# Interface chemistry of a minibinder against a bacterial anti-sigma factor antagonist

The target is a bacterial anti-sigma factor antagonist.

Target sequence: MAFQIESVIEDQVARLTLHGELDSLSARVFQTEIEKIANQPIDSLVLDMEELDFMSSAGLRVLIYSKQKIGPKLAIYIVKPQELIVDTLTKTGLQHSVTIVDQYPV

Starting binder sequence: MDEIERLLRRAREAARELGNPAFGERSDEDIERLARRLRRFARLDPEGFRELLELMAFWRRITRGPELWVVVFALLLSALEEFEEAERRRR

Predicted complex (target, then binder):
């Protein structure tokens, strides 16, 4: 399945639903979407990853970029990530910079 | 020693301190090869490399402790892979 991203912004919460595989090429699509939503105040970035089958380290770069572009205090929630993605976050130490949840709002 | 190589060696030292085998067990030869690949990236895509450096500086500014260096290493490797993949596609 090709990478797809859908976004909805309400009340300074940006919810992005990710489908497919987030690799070096599709990470650019993700980054472009972050740049679009950064034009307004955003407190929380909610990444629904239930349908995301893979995330490379390029995806990790975009997570950090989101804090750089939107603000260092941006709260990042990752909804229903598959185990491989949790493993990637843990291995790189980024699990402490995001909040992994089963649902949003929690 | 150039700044790129210094960053890689600092990141490896931190990974060894934290017991991270993915980054801490890289040999001096691996570090030197990575440094050469990163210098080539900087030369051929200076704008992309500047963006990488800015992201790393941002991360270092908001993060404390040796854990920051594991992420720095991951950022360097991911950006290098993206650059090299883009080169392969243009051929």
């Amino acid at each position: 399945m090709a990478f797809q991203i859908e976004s909805v912004i309400e009340d300074q919460v940006a919810r992005l639903t990710l489908h497919g595989e987030l690799d070096s090429l599709s990470a650019r699509v993700f980054q472009t979407e972050i740049e679009k939503i950064a034009n307004q105040p955003i407190d929380s970035l909610v990444l629904d990853m239930e349908e995301l089958d893979f995330m490379s380290s390029a995806g990790l770069r975009v997570l950090i970029y989101s804090k750089q572009k939107i603000g260092p205090k941006l709260a990042i929630y990752i909804v229903k990530p598959q185990e491989l993605i949790v493993d990637t976050l843990t291995k790189t130490g980024l699990q402490h910079s995001v909040t992994i949840v089963d649902q949003y709002p929690v | 020693m150039d700044e790129i190589e210094r960053l890689l060696r600092r990141a490896r030292e931190a990974a060894r301190e934290l017991g991270n085998p993915a980054f801490g067990e890289r040999s001096d030869e691996d570090i030197e090869r990575l440094a050469r690949r990163l210098r080539r990236f900087a030369r051929l895509d200076p704008e992309g490399f500047r963006e990488l450096l800015e992201l790393m500086a941002f991360w270092r500014r908001i993060t404390r402790g040796p854990e920051l260096w594991v992420v720095v290493f991951a950022l360097l490797l991911s950006a290098l892979e993206e650059f090299e993949e883009a080169e392969r596609r243009r051929r």

All structures and effects described here come from computation, and none from experiment.

## 1. L44E and E81R

Introduce L44E and E81R into the starting design, the first parent, and the result is a steep decline in predicted binding. In the parent, L44 on helix 2 has no steady target contact, and E81 on helix 4 only grazes target S57. The candidate cannot be placed reliably on the target, and these sparse contacts do not explain why. Replacing a leucine with a charged residue may disturb the binder's own fold.

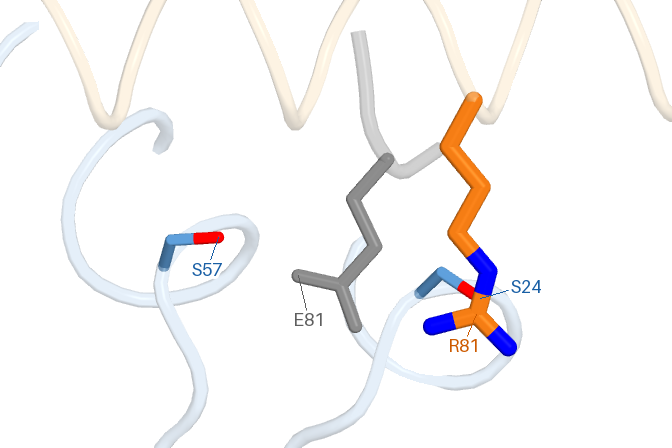
E81R beside target S24 and S57, with the old side chain in gray, the new one in orange and target residues in blue. Each close-up shows one of several predicted models, with close polar atoms joined by dashes; a bond that most other predictions lack is treated as absent in the text.

## 2. E54Q, L75T, E82D and E85R

Against the target, E54Q, L75T, E82D and E85R make for a far worse predicted binder. The parent's L75 rests against target R61 and I64, its E82 forms salt bridges with target R28 and R61, and its E85 hydrogen-bonds to target S24. Binder E54 merely brushes target Q68. No dependable complex emerges. A small, polar threonine plausibly fills the leucine's place poorly, but the edits cannot be judged separately.

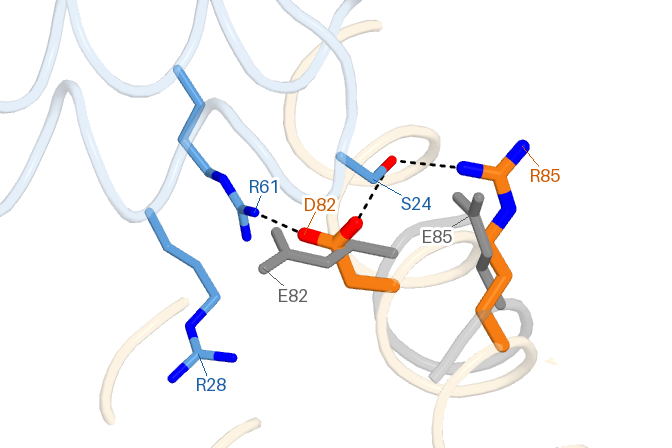
E82D and E85R with target S24, R28 and R61.

## 3. E67Q and A79G

With E67Q and A79G, the modelled association with the target seems to improve. Both lie on helix 4. Binder E67 has no stable partner on the target, whereas the neutral Q67 settles against the target's loop residue G93. Removing the methyl group of binder A79 leaves only a faint contact with target R61. Either easier burial of an uncharged side chain or extra room for the arginine could contribute. This candidate becomes the parent.

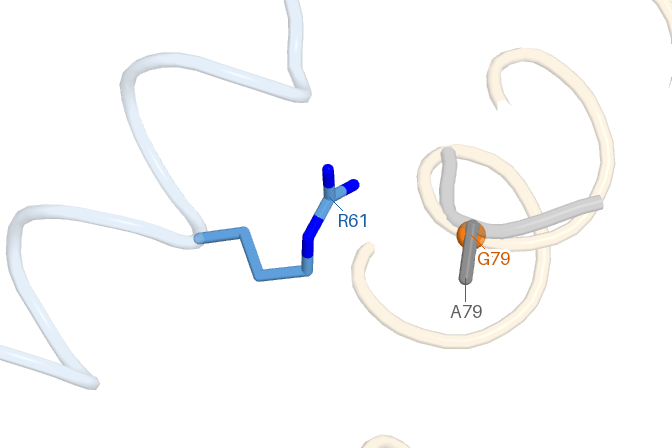
A79G next to target R61.

## 4. N20Q, E54D, E82D and E85Q

The binder is altered by N20Q, E54D, E82D and E85Q. Its predicted grip on the target is thereby greatly loosened. In the parent, loop residue N20 hydrogen-bonds to the backbone of target K91, and E82 pairs with target R28 and R61. Binder E54 and E85 only skim target Q68 and S24, respectively. Each edit is conservative, yet together they leave the binding mode uncertain, perhaps because polar contacts are sensitive to side-chain length.

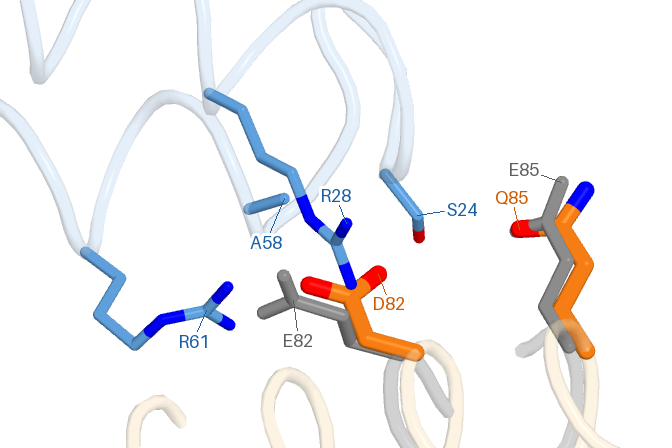
E82D and E85Q, overlaid on the parent's pose, with target S24, R28, A58 and R61.

## 5. Q67T and E82V

For Q67T with E82V, computed binding to the target is much lower. The parent's Q67 lies against target G93, and its E82 bridges to target R28 and R61. The candidate has no trustworthy bound structure. Valine cannot pair with arginine, so lost charge complementarity is a reasonable inference, although the shorter threonine may also matter.

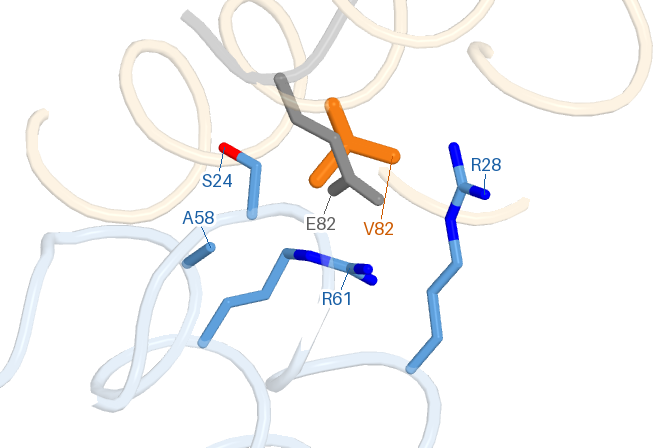
E82V with target S24, R28, A58 and R61.

## 6. E85T

Introduce E85T and there is essentially no shift in predicted binding. On helix 4 of the parent, E85 just reaches target S24; the threonine touches target L25 equally lightly, and binder V71 gains contact with target T92. This peripheral position appears not to need its charge. The edit is not carried forward.

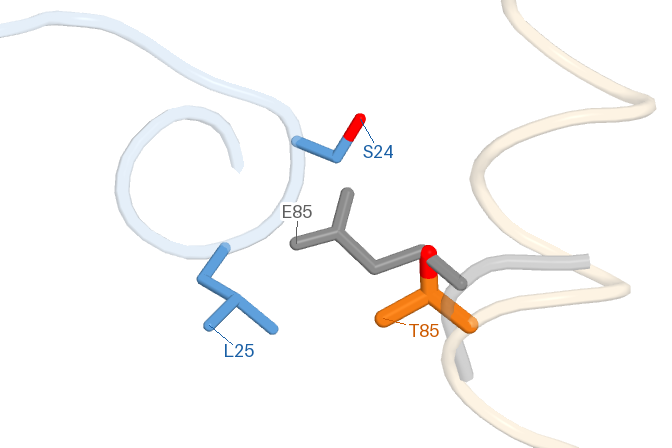
E85T near target S24 and L25.

## 7. L55V, Q67E, L75I and E82W

Against the target, L55V, Q67E, L75I and E82W are predicted to make for a much poorer binder. The parent's L55, on helix 3, spans target R61, I64, Y65 and Q68, and its L75 also covers target R61 and I64. Beta-branched replacements may fit this helical face less well. The other edits remove the glutamine beside target G93 and put a bulky ring in place of the acid facing target R28 and R61. Without a reliable model of the complex, the cause remains open.

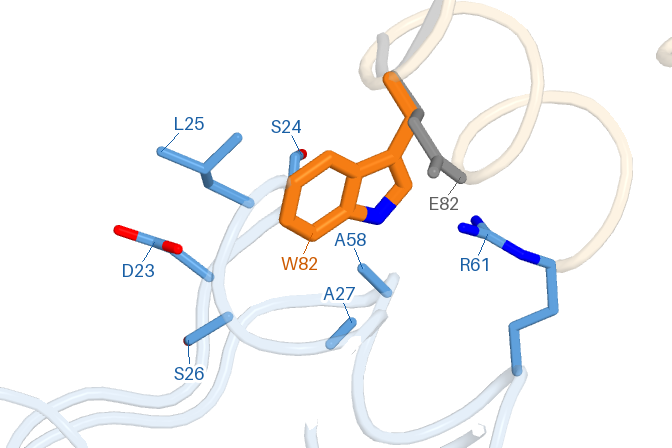
E82W, overlaid on the parent's pose, with target D23, S24, L25, S26, A27, A58 and R61.

## 8. L75P, S78N, A86Q and R89K

With L75P, S78N, A86Q and R89K, the modelled association seems to deteriorate sharply. All sit on helix 4. In the parent, L75 meets target R61 and I64, while S78 touches target S57 and hydrogen-bonds to target R61. Binder R89 leans on target L25, and binder A86 has no lasting target contact. The candidate's placement is unresolved. Proline lacks the amide hydrogen that a helix needs, making L75P a likely but unproven cause.

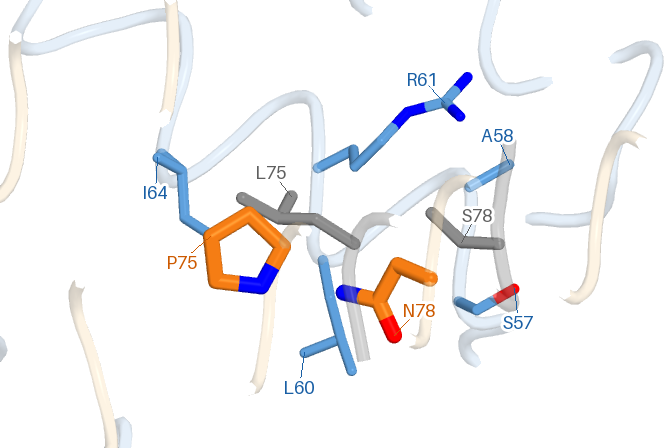
S78N and L75P with target S57, A58, L60, R61 and I64.

## 9. V71T

The binder is altered by V71T alone. Its predicted grip is thereby tightened. Binder V71, on helix 4, offers only nonpolar contact with target L94. Threonine has nearly the same shape and keeps that contact, while its hydroxyl hydrogen-bonds to the backbone of target T92. The backbones of these residues also bond to each other, and binder W59 gains contact with target S97. The benefit probably comes from satisfying the target loop's polar backbone without sacrificing packing. This candidate becomes the parent.

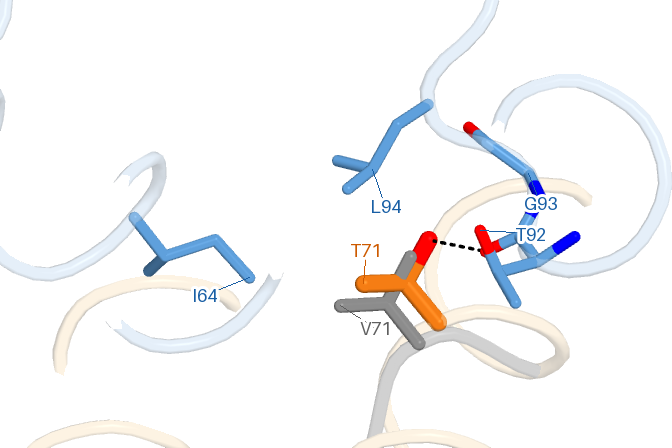
V71T with target I64, T92, G93 and L94.

## 10. W59F

For W59F, computed binding is about steady. On helix 3, the tryptophan reaches target I64, K67, L94 and S97, of which phenylalanine retains only I64 and L94. Binder I62 also trades target P72 for target K67. In this parent, covering the hydrophobic residues appears to be enough. The parent keeps W59.

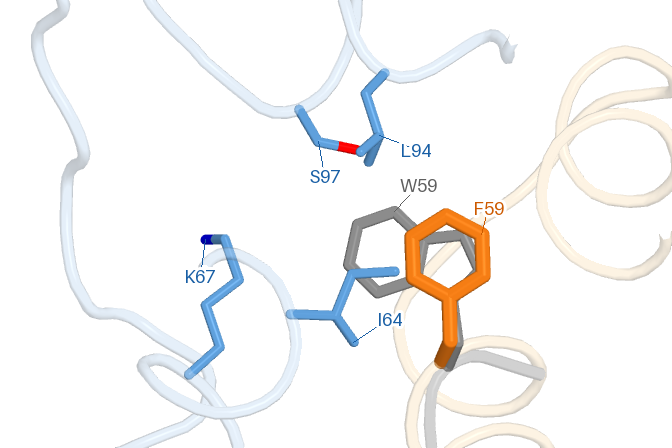
W59F with target I64, K67, L94 and S97.

## 11. F23Y, G24A, V72L and E82D

Introduce F23Y, G24A, V72L and E82D and the result is an improvement in predicted binding. In the binder's loop, F23 grazes target K91, and Y23 grazes target T92 as well. Binder positions 24 and 72 make no steady target contact before or after. The shorter D82 gives up contact with target S24 but keeps the salt bridge to target R61.

These contacts do not account for the gain, which may arise within the binder's fold. Aspartate is evidently acceptable here, despite its presence in candidates 2 and 4. All four edits pass into the new parent.

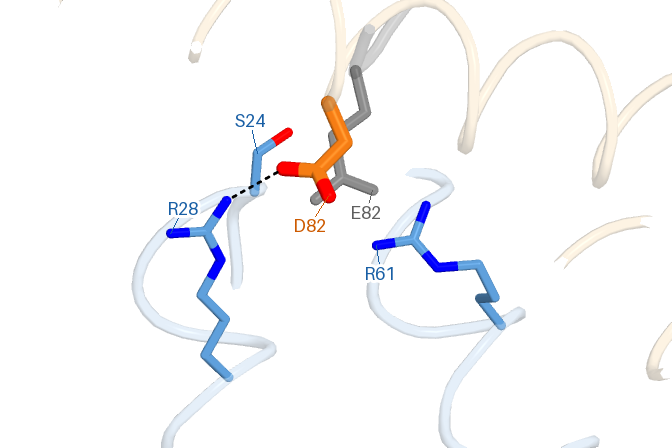
E82D with target S24, R28 and R61.

## 12. W59M and D82Q

Against the target, W59M and D82Q make for a far weaker binder in the model. Of the tryptophan's partners, target I64, K67, L94 and S97, methionine keeps only I64. Binder Q82 replaces the salt bridge to target R61 with a hydrogen bond. Elsewhere, binder I62 loses target P72, and binder S78 gains a hydrogen bond to the backbone of target A58. Reduced hydrophobic coverage and the missing charge may both contribute.

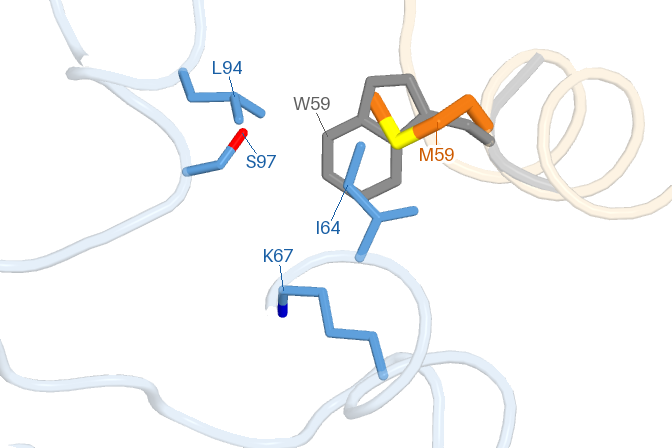
W59M with target I64, K67, L94 and S97.

## 13. I62V and S78E

With I62V and S78E, the predicted association seems to hold. On helix 3, V62 reaches target P72 as the isoleucine does. Binder E78 lies against target S57, A58 and R61 but lacks the serine's hydrogen bonds to that arginine, and binder D82 loses its salt bridge to it. The new acid nearby may compensate, which would make these particular bonds replaceable. The parent is retained.

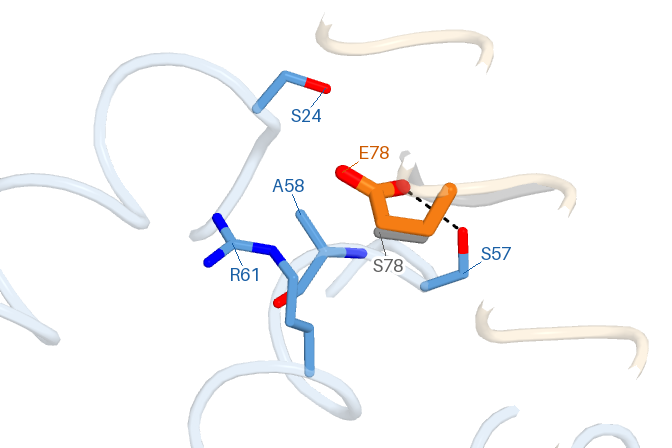
S78E with target S24, S57, A58 and R61.

## 14. F58W and E81V

The binder is altered by F58W and E81V. Its computed grip is thereby loosened. On helix 3, either ring at position 58 contacts target I64, K67, Q68 and P72, but in the candidate, neighbouring binder L55 loses target Y65. Binder V81 also lacks the glutamate's slight contact with target S57. The larger ring may crowd its neighbour, though its effect is not isolated.

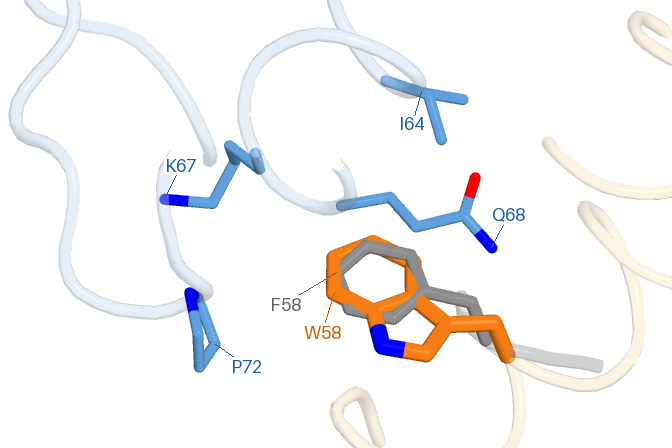
F58W with target I64, K67, Q68 and P72.

## 15. F58E, I62Y, Q67S and T71H

For F58E, I62Y, Q67S and T71H, expected binding is far lower. The parent's F58 covers target I64, K67, Q68 and P72, its I62 adjoins that proline, and its Q67 lightly touches target G93, Q95 and H96. Binder T71 bonds to the backbone of target T92 and contacts target L94. No credible bound arrangement is found. A charge on the nonpolar face and bulkier residues at binder positions 62 and 71 could each spoil the fit.

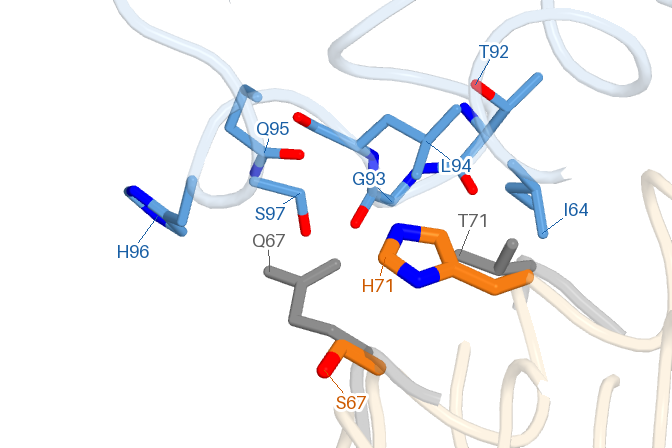
T71H and Q67S, overlaid on the parent's pose, with target I64 and T92 through S97.

## 16. W59F

Introduce W59F into the present parent and the result is a decline in predicted binding. As in candidate 10, phenylalanine keeps target I64 and L94 and gives up target K67 and S97, while binder I62 loses target P72. This time, binder I62 gains no contact with target K67, which may explain the difference. An edit tolerated in one parent can thus be costly in another.

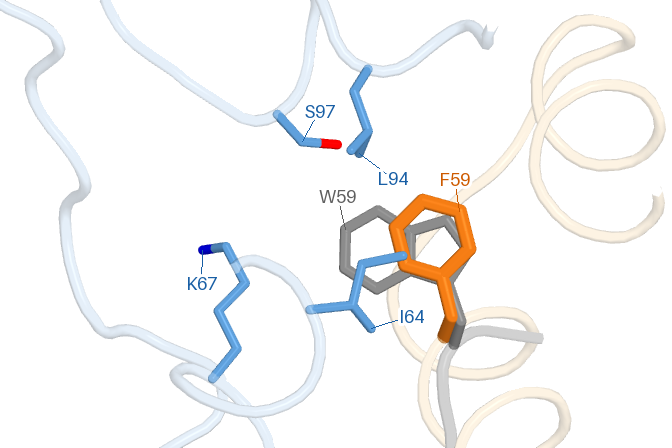
W59F beside target I64, K67, L94 and S97.

## 17. I62V and R89N

Against the target, I62V and R89N make for a binder of roughly unchanged predicted strength. Binder V62 again preserves the contact with target P72. Near the end of helix 4, N89 loses the arginine's contact with target L25, suggesting that this outlying interaction adds little. Neither edit is kept.

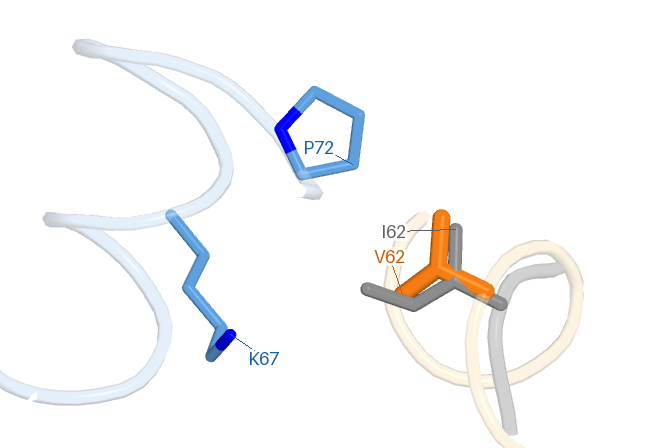
I62V with target K67 and P72.

## What the predictions favor

The best design is candidate 11, which is predicted to bind far better than the start. It carries F23Y, G24A, E67Q, V71T, V72L, A79G and E82D.

Its sequence is: MDEIERLLRRAREAARELGNPAYAERSDEDIERLARRLRRFARLDPEGFRELLELMAFWRRITRGPQLWVTLFALLLSGLEDFEEAERRRR

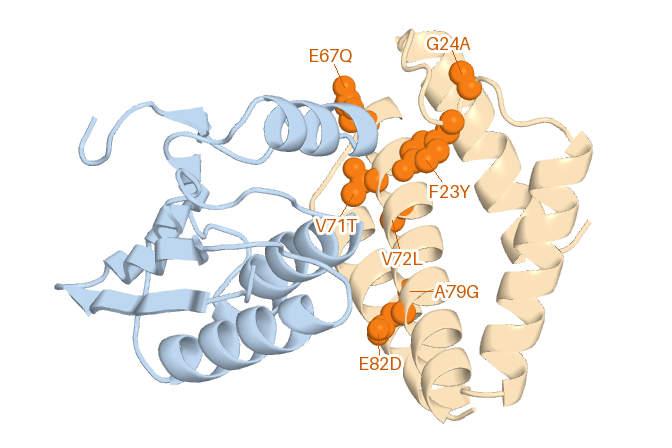
The whole final complex, with the target in pale blue, the binder in pale orange and side chains that differ from the start as orange spheres.

The predictions favor a hydrophobic face on binder helices 3 and 4, where L55, F58, W59 and L75 surround target I64. Leucine at 55 and 75 and phenylalanine at 58 remain the preferred choices, although their alternatives appear only alongside other edits. Tryptophan is the most dependable residue at 59, where it links the target's helix to the loop bearing L94 and S97. Binder position 62 accepts isoleucine or valine against target P72.

Polar contacts flank this face. The clearest gain is threonine at binder position 71, which combines packing with hydrogen bonding to the backbone of target T92. Target R61 is well served by binder S78 together with an acid at 82, though a candidate with glutamate at 78 fares similarly. Binder Q67 and G79 are favored as a pair, and binder positions 85 and 89 appear permissive.

The predictions argue against shrinking the ring at binder position 59. With less certainty, since the evidence comes from combined edits, they also argue against enlarging the ring at 58, removing the acid at 82, placing polar or charged residues on the hydrophobic face, and putting proline in the middle of helix 4.